The starting design is a nanobody (VHH) of 121 residues, set against an N-acetyltransferase from Nocardioides; the target sequence may cover only one domain of the enzyme. All structures and binding outcomes here come from computer prediction, and none has been measured.

Target: MDVTVQENAAAHRYEAVDETGAVAGFVEFVDHRGTRLLFHTEVDDAYEGQGVGGALARQVLDQALAAGLDVRVTCPFLTSWIGRHPEYADKVTLG

Starting design: QVQLQESGGGLVQAGGSLRLSCAASGTISGIDLRGWYRQAPGKEREFVAAILSDGETFYADSVKGRFTISRDNAKNTVYLQMNSLKPEDTAVYYCAVLQKIPGSPFDKRYWGQGTQVTVSS

Computed backbone of the complex, before any changes:
Amino acid sequence: MDVTVQENAAAHRYEAVDETGAVAGFVEFVDHRGTRLLFHTEVDDAYEGQGVGGALARQVLDQALAAGLDVRVTCPFLTSWIGRHPEYADKVTLG
Amino acid sequence: QVQLQESGGGLVQAGGSLRLSCAASGTISGIDLRGWYRQAPGKEREFVAAILSDGETFYADSVKGRFTISRDNAKNTVYLQMNSLKPEDTAVYYCAVLQKIPGSPFDKRYWGQGTQVTVSS
Repeated sequence: MDVTVQENAAAHRYEAVDETGAVAGFVEFVDHRGTRLLFHTEVDDAYEGQGVGGALARQVLDQALAAGLDVRVTCPFLTSWIGRHPEYADKVTLG
Repeated sequence: QVQLQESGGGLVQAGGSLRLSCAASGTISGIDLRGWYRQAPGKEREFVAAILSDGETFYADSVKGRFTISRDNAKNTVYLQMNSLKPEDTAVYYCAVLQKIPGSPFDKRYWGQGTQVTVSS
């Protein structure tokens, strides 16, 4: 399944949106003094096993880093995903 | 499962203060974040403030400098001190926690029942 991650600034989350416009998953964030905290991740049960989690993680991290923010990750999903994708480990603060 | 009980809401005049409390009970292990959200009539629920397990705090821009989140770990309670209240702060305030799901890479957000805060001009 192809999803595109869009930042919803009003809702303070990155949303993985499918071809119909439905939100398949999201990463919730909050900003403080140039730090973007990524603190909660959900993937809708209907989309499990379809690569949504990986697409969400990669696109969120790429977009947050490209925005020039200091990225801190406390959500368990992204922490585990970064453990399997170490190219991001030195670009964010884990914990 | 975790249970959340809010208290401390009420009616207050603009410029006034209120302190909200949220006590957690039941299954409280694995909580990484405690926070507050609010929902005004006709609007979506929005983030207000959070405190992480290491004690670092985060706030929505609309409340920075006026609201302070704090905790008492011995009581499993989080507080929201709300100062310099404005009519725009009128909303139902919800306590929330993020708790790890055993055996899952995900956590789950749990909500309290909410407490009404009304700020009159």

Residues are numbered sequentially along each chain, not by an antibody scheme. The binder lies across the target's strands, with Leu33 of CDR1, framework Phe47, and Leu52 and Phe58 of CDR2 covering a patch formed by the target's Val30, His32, Leu37 and Phe39. Binder Asp54 and Glu56 form salt bridges with target Arg72, while binder Tyr37 and Arg109 engage target Glu28. In CDR3, Leu98, Pro105, Phe106 and Asp107 span the target's strand from Phe39 to Val43 and the helix carrying Pro76 and Phe77. This design is the first running best.

## Variant R109P

The complex between the target and the R109P variant is predicted to bind less tightly than the running best. Arg109 in CDR3 forms a salt bridge with target Glu28, whereas proline only grazes target His40 and Glu42. Losing a positive charge beside these acids is the likely cost, though proline may also constrain the loop. Arg109 stays.

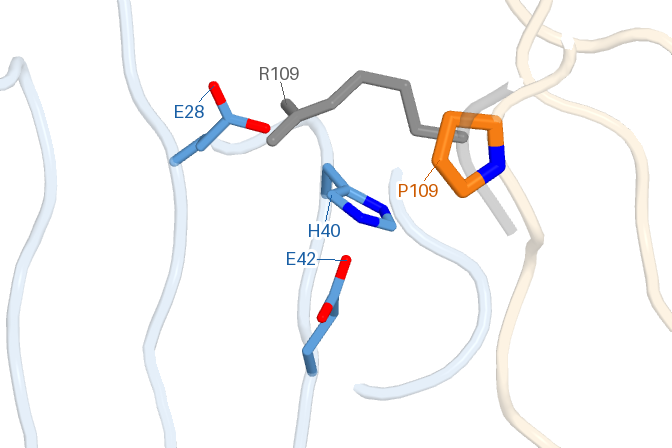
R109P near target Glu28, His40 and Glu42, with the old side chain in gray, the new one in orange and target residues in blue. In every panel, a dashed line is a polar contact in that particular model; only those that persist from model to model count as bonds in the text.

## Variant E56K

Variant E56K, modelled against the target, shows essentially no change in affinity. The salt bridge from CDR2 Glu56 to target Arg72 gives way to a lysine that lies against the arginine despite their like charges. That pairing seems dispensable in this design, perhaps because binder Asp54 also serves Arg72. The swap is not kept.

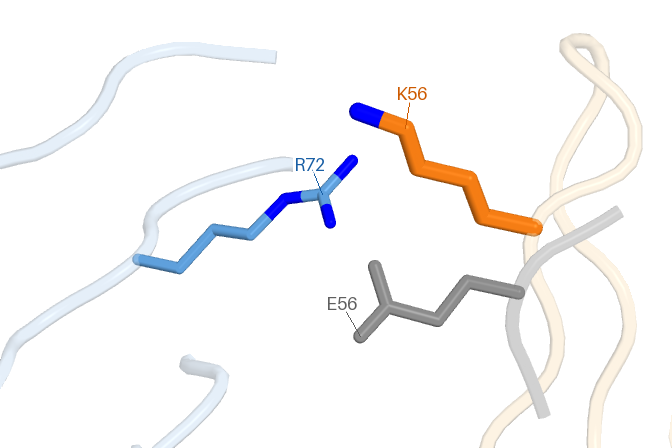
E56K beside target Arg72.

## Variant L33D

After L33D, the binder is expected to lose affinity relative to the running best. Leu33 in CDR1 rests on target Phe39, and aspartate finds no lasting partner. Binder Tyr37, Phe47 and Leu52 also lose their contacts with target Glu28, Phe39 and Leu37, respectively. A charge at this hydrophobic patch probably unsettles its neighbours, and Leu33 stays.

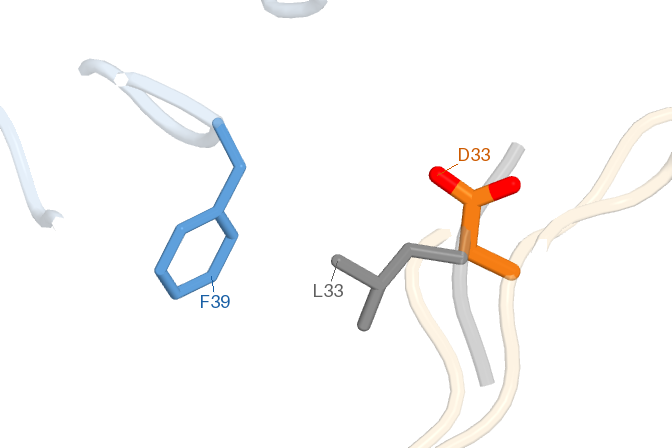
L33D beside target Phe39.

## Variant T57F

With T57F, the predicted hold of the binder on the target is about the same. Thr57 in CDR2 only brushes target His32, and phenylalanine makes no consistent contact. Binder Tyr37 gains some packing against target Glu28, to no evident benefit. A large ring apparently has little to reach from here, and the swap is dropped.

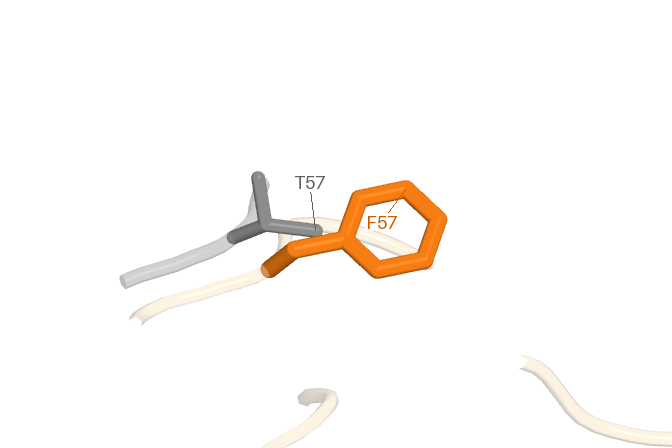
T57F, with no target residue close enough to be drawn.

## Variant D107W

The D107W complex is predicted to bind far less tightly than the running best. Asp107 in CDR3 hydrogen-bonds to target His40 and sits against Pro76; tryptophan retains only the Pro76 contact. The missing bond alone may not explain so large a drop. The bulky ring could crowd the site, and the negative charge is gone too. Asp107 stays.

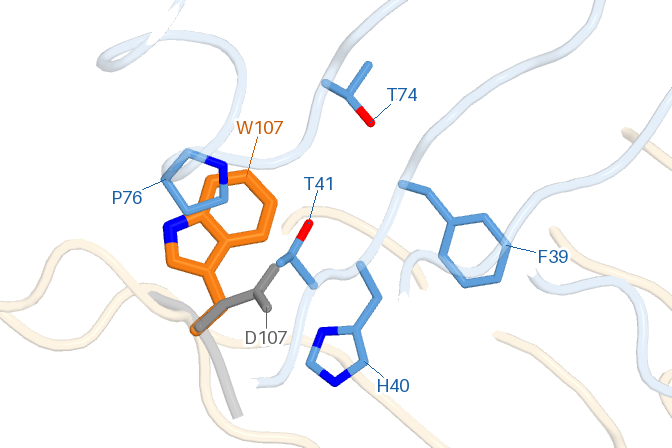
D107W among target Phe39, His40, Thr41, Thr74 and Pro76.

## Variant L98F

Variant L98F leaves the computed affinity about where it was. At this CDR3 position, phenylalanine lies against target Phe39 and His40 just as leucine does, while binder Phe47 loses touch with Phe39. The extra hydrophobic bulk seems to fit without adding anything, so the running best keeps leucine.

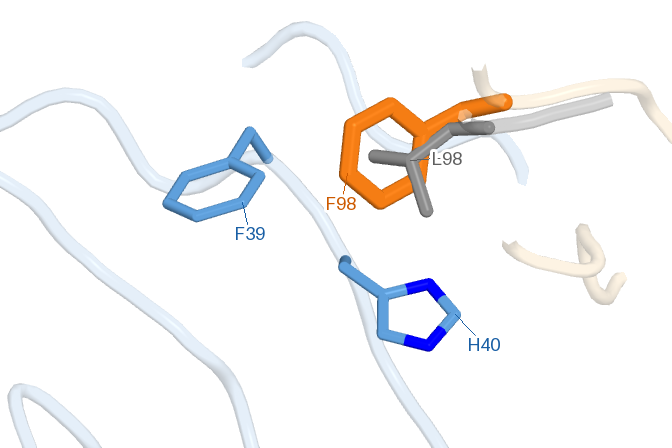
L98F beside target Phe39 and His40.

## Variant L52Y

After L52Y, the binder is expected to gain affinity over the running best. Leu52 in CDR2 leans on target Leu37, whereas tyrosine hydrogen-bonds to Thr74 in a target loop. In the framework, Tyr37 gains packing against target Glu28 and Glu44 gains a hydrogen bond to target Asn8, although CDR2 Asp54 loses its salt bridge to target Arg72. Tyrosine's long reach and polar tip plausibly account for the gain. L52Y is carried forward.

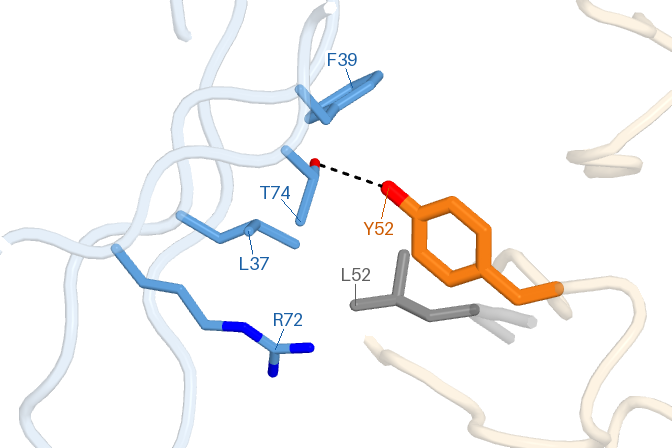
L52Y among target Leu37, Phe39, Arg72 and Thr74.

## Variant F106K

With F106K, the modelled hold on the target loosens. Phe106 in CDR3 nestles among target Thr41, Glu42, Val43 and Phe77, and lysine trades all of this for a salt bridge to target Glu48. Binder Phe58 and Pro105 also lose packing against target His32 and Phe77, respectively. The new charge pair seems a poor substitute for a ring that fills the site. Phe106 stays.

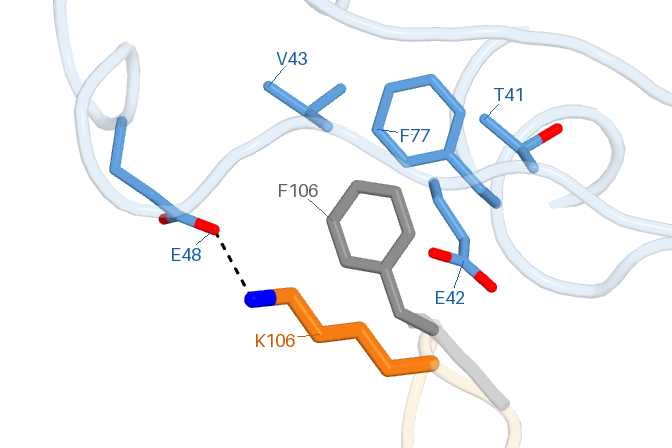
F106K with target Thr41, Glu42, Val43, Glu48 and Phe77.

## Variant S53D/T57D/P105D

The complex with the S53D/T57D/P105D variant is predicted to bind more tightly than the running best. In CDR2 little changes: position 53 still has no stable contact, and position 57 still just skims target His32. In CDR3, Asp105 preserves proline's backbone hydrogen bond and packing with target Phe77, and adds a hydrogen bond to Ser80 and a salt bridge to Arg84 on the same helix. Binder Phe58 also picks up target Phe39, and binder Arg109 pairs with target Glu42. The helix contacts are a plausible source of the gain, but the swaps arrive together and none can be credited alone. All three are carried forward.

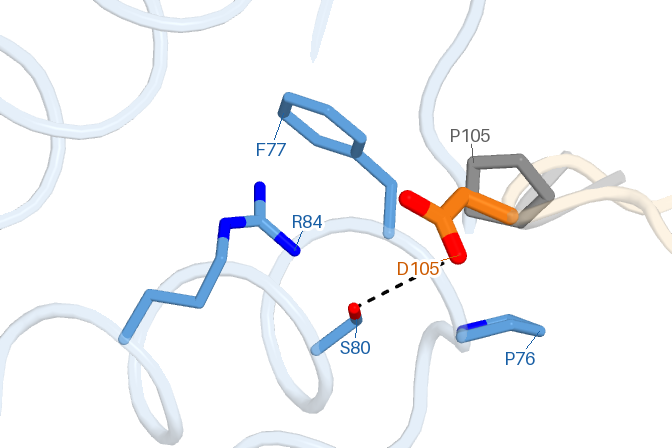
P105D beside target Pro76, Phe77, Ser80 and Arg84.

## Variant D107E

Variant D107E shows no real change in predicted affinity. Glutamate keeps the contact with target Pro76 but not aspartate's hydrogen bond to target His40. Binder Arg109 loses target His40 and Glu42, while binder Asp105 gains packing against target Ser80. The hydrogen bond from position 107 thus looks dispensable, which points to size or charge as tryptophan's problem. The swap is not kept.

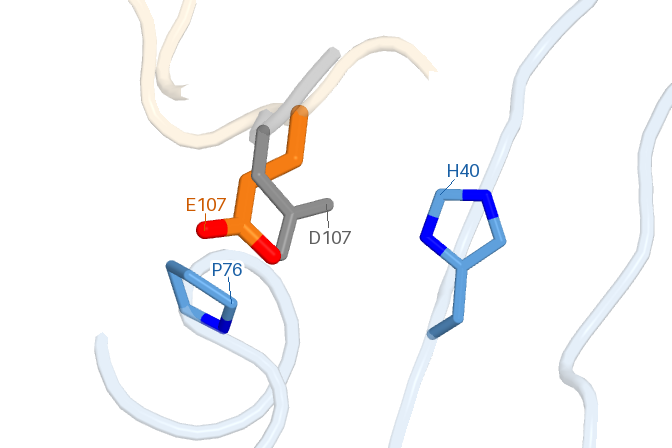
D107E near target His40 and Pro76.

## Variant Y52F

After Y52F, the binder is expected to have lower affinity than the running best. Phenylalanine touches target Leu37 and Thr74 but lacks the hydroxyl that bonds to Thr74. Binder Phe58 also loses target Phe39, and the salt bridges from binder Asp105 and Arg109 to target Arg84 and Glu42 disappear. Since both leucine and phenylalanine trail tyrosine, the hydroxyl probably helps seat the binder. Tyr52 stays.

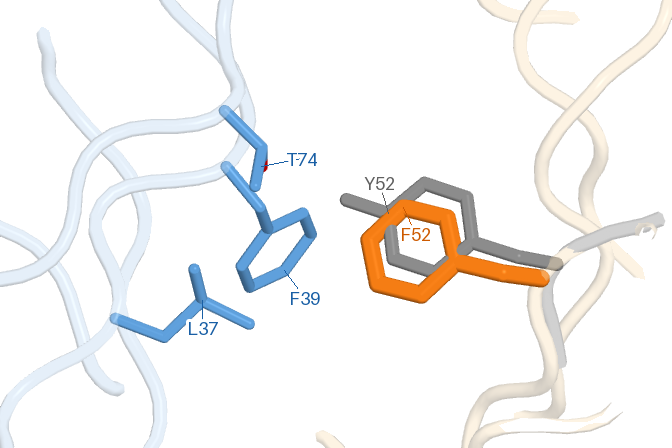
Y52F among target Leu37, Phe39 and Thr74.

## Variant L98N

With L98N, the predicted hold on the target tightens. Leu98 in CDR3 simply rests against target His40, while asparagine keeps that contact and adds a hydrogen bond. Binder Asp107 gives up its own bond to His40, and binder Arg109 loses its salt bridge to target Glu42. As phenylalanine brought no benefit here, the histidine appears to reward a polar partner more than added bulk. L98N is carried forward.

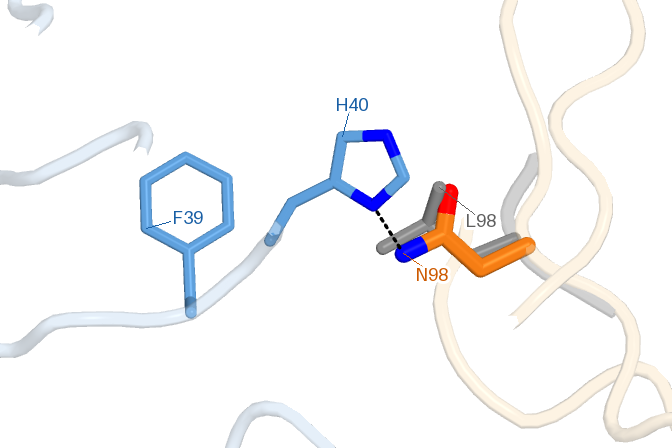
L98N beside target Phe39 and His40.

## Variant F58Y/D107E/R109W

The F58Y/D107E/R109W complex is predicted to bind far less tightly than the running best. No reliable binding arrangement emerges, so the new contacts cannot be read. Before the swaps, CDR2 Phe58 covers target Val30, His32, Leu37 and Phe39; in CDR3, Asp107 touches target Pro76, and Arg109 pairs with target Glu28 and lies against His40. D107E alone was neutral in an earlier design, so suspicion falls on a hydroxyl entering the hydrophobic patch or on the loss of arginine, but the causes cannot be separated. None of the swaps is kept.

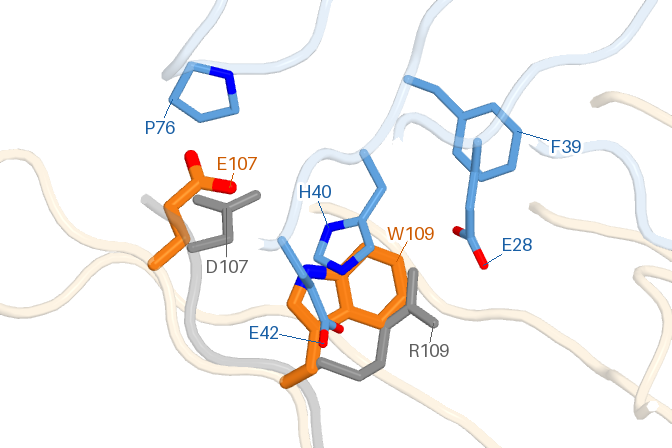
R109W and D107E, laid onto the earlier design's pose, with target Glu28, Phe39, His40, Glu42 and Pro76.

## Variant Y52L/N98L/D105P

Variant Y52L/N98L/D105P shows a large loss in computed affinity. Restoring these starting residues removes their polar links to target Thr74, His40, Ser80 and Arg84. What remains is packing against target Leu37, Phe39, His40 and Phe77, plus the backbone bond to Phe77. Binder Asp54 and Asp107 regain their links to target Arg72 and His40, while binder Tyr37 and Glu44 lose contacts with target Glu28 and Asn8. The result supports the value of Tyr52, Asn98 and Asp105 as a group, and all three stay.

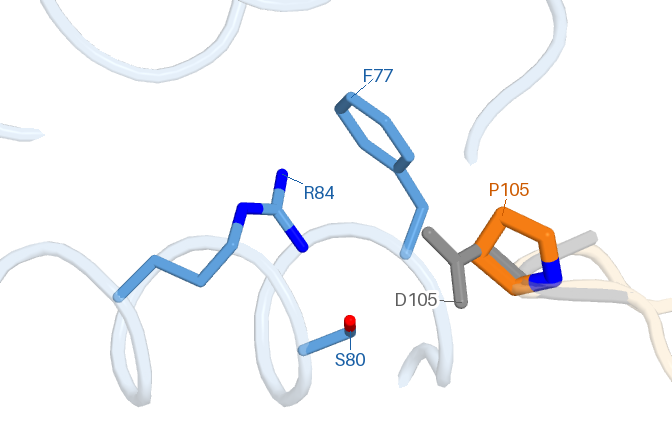
D105P beside target Phe77, Ser80 and Arg84.

## Variant F106Y

After F106Y, the binder is expected to roughly match the running best in affinity. Tyrosine keeps the CDR3 ring against target Thr41, Val43 and Phe77, dropping the contact with Glu42, and its hydroxyl finds no partner. Set beside the lysine result, this suggests that the ring is what counts. Phe106 is retained.

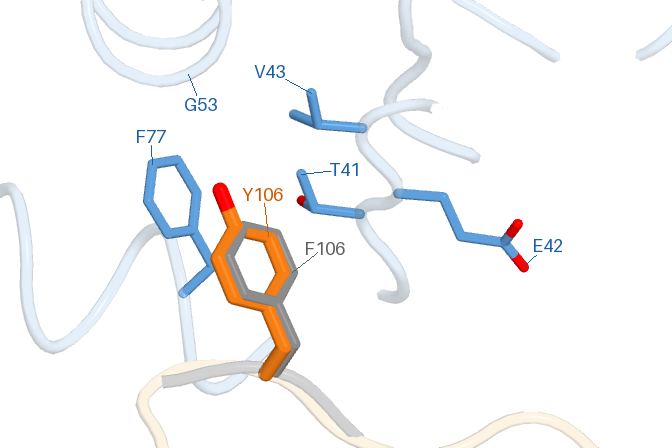
F106Y among target Thr41, Glu42, Val43, Gly53 and Phe77.

## Variant E56Q

With E56Q, the modelled hold on the target loosens. In this design, CDR2 Glu56 both hydrogen-bonds to target His32 and pairs with Arg72; glutamine keeps only a hydrogen bond to Arg72. Framework Lys64 takes up His32, while binder Leu33, Phe47 and Phe58 lose target Phe39, His12 and His32, respectively. Lysine was tolerated at position 56 earlier, so charge alone is an incomplete explanation. Glutamate may matter more now that it also holds His32 and binder Asp54 has left Arg72. Glu56 stays.

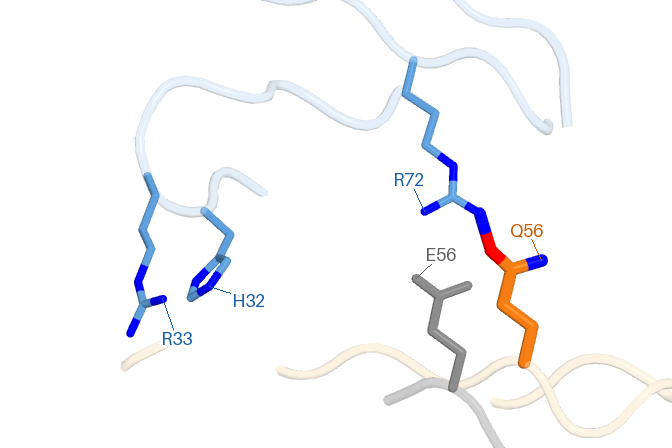
E56Q near target His32, Arg33 and Arg72.

## Variant D107K

The D107K complex is predicted to bind less tightly than the running best. Lysine and aspartate both touch target Pro76, so the contacts do not explain the loss. With glutamate tolerated and tryptophan strongly disfavored, this CDR3 position may prefer a negative charge and modest size. Asp107 stays.

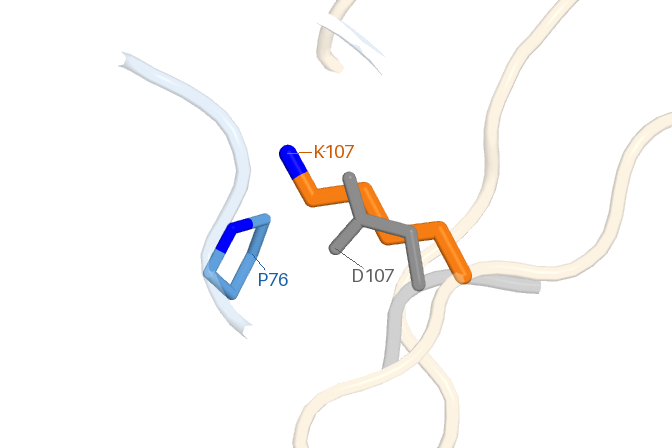
D107K beside target Pro76.

## The resulting design

The overall best carries L52Y/S53D/T57D/L98N/P105D. It is predicted to bind far more tightly than the starting design, and its interface is modelled with confidence.

Final design: QVQLQESGGGLVQAGGSLRLSCAASGTISGIDLRGWYRQAPGKEREFVAAIYDDGEDFYADSVKGRFTISRDNAKNTVYLQMNSLKPEDTAVYYCAVNQKIPGSDFDKRYWGQGTQVTVSS

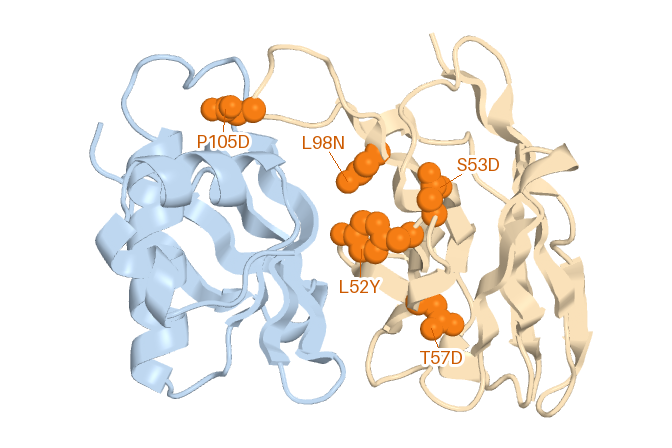
The whole final complex, with the target in pale blue, the binder in pale orange and the side chains that differ from the start as orange spheres.

## What this target wants

The predictions favor hydrophobic cover for the target's strands, supported by well-placed polar side chains. Binder Leu33, Phe47 and Phe58 together cover the patch around target Val30, Leu37 and Phe39. Binder position 106 needs an aromatic ring, phenylalanine or tyrosine, against target Thr41, Val43 and Phe77.

Among the binder's polar positions, the best-supported choices are tyrosine at 52, with its hydroxyl on target Thr74, and asparagine at 98, bonded to target His40. Aspartate at 105 suits target Ser80 and Arg84, although it was never tested alone. The predictions also favor keeping binder Arg109 opposite target Glu28, an acidic residue at binder position 107, and binder Glu56 between target His32 and Arg72. Binder positions 53 and 57 make little contact, and their aspartates have no demonstrated benefit of their own.

The binder swaps to avoid are aspartate at 33, lysine at 106, tryptophan or lysine at 107, proline at 109 and the F58Y/D107E/R109W combination, along with phenylalanine at 52 and glutamine at 56 in the improved designs. Extra aromatic bulk at 57 or 98 brings no predicted gain, and a new salt bridge is unlikely to pay if it costs the packing of a well-seated ring.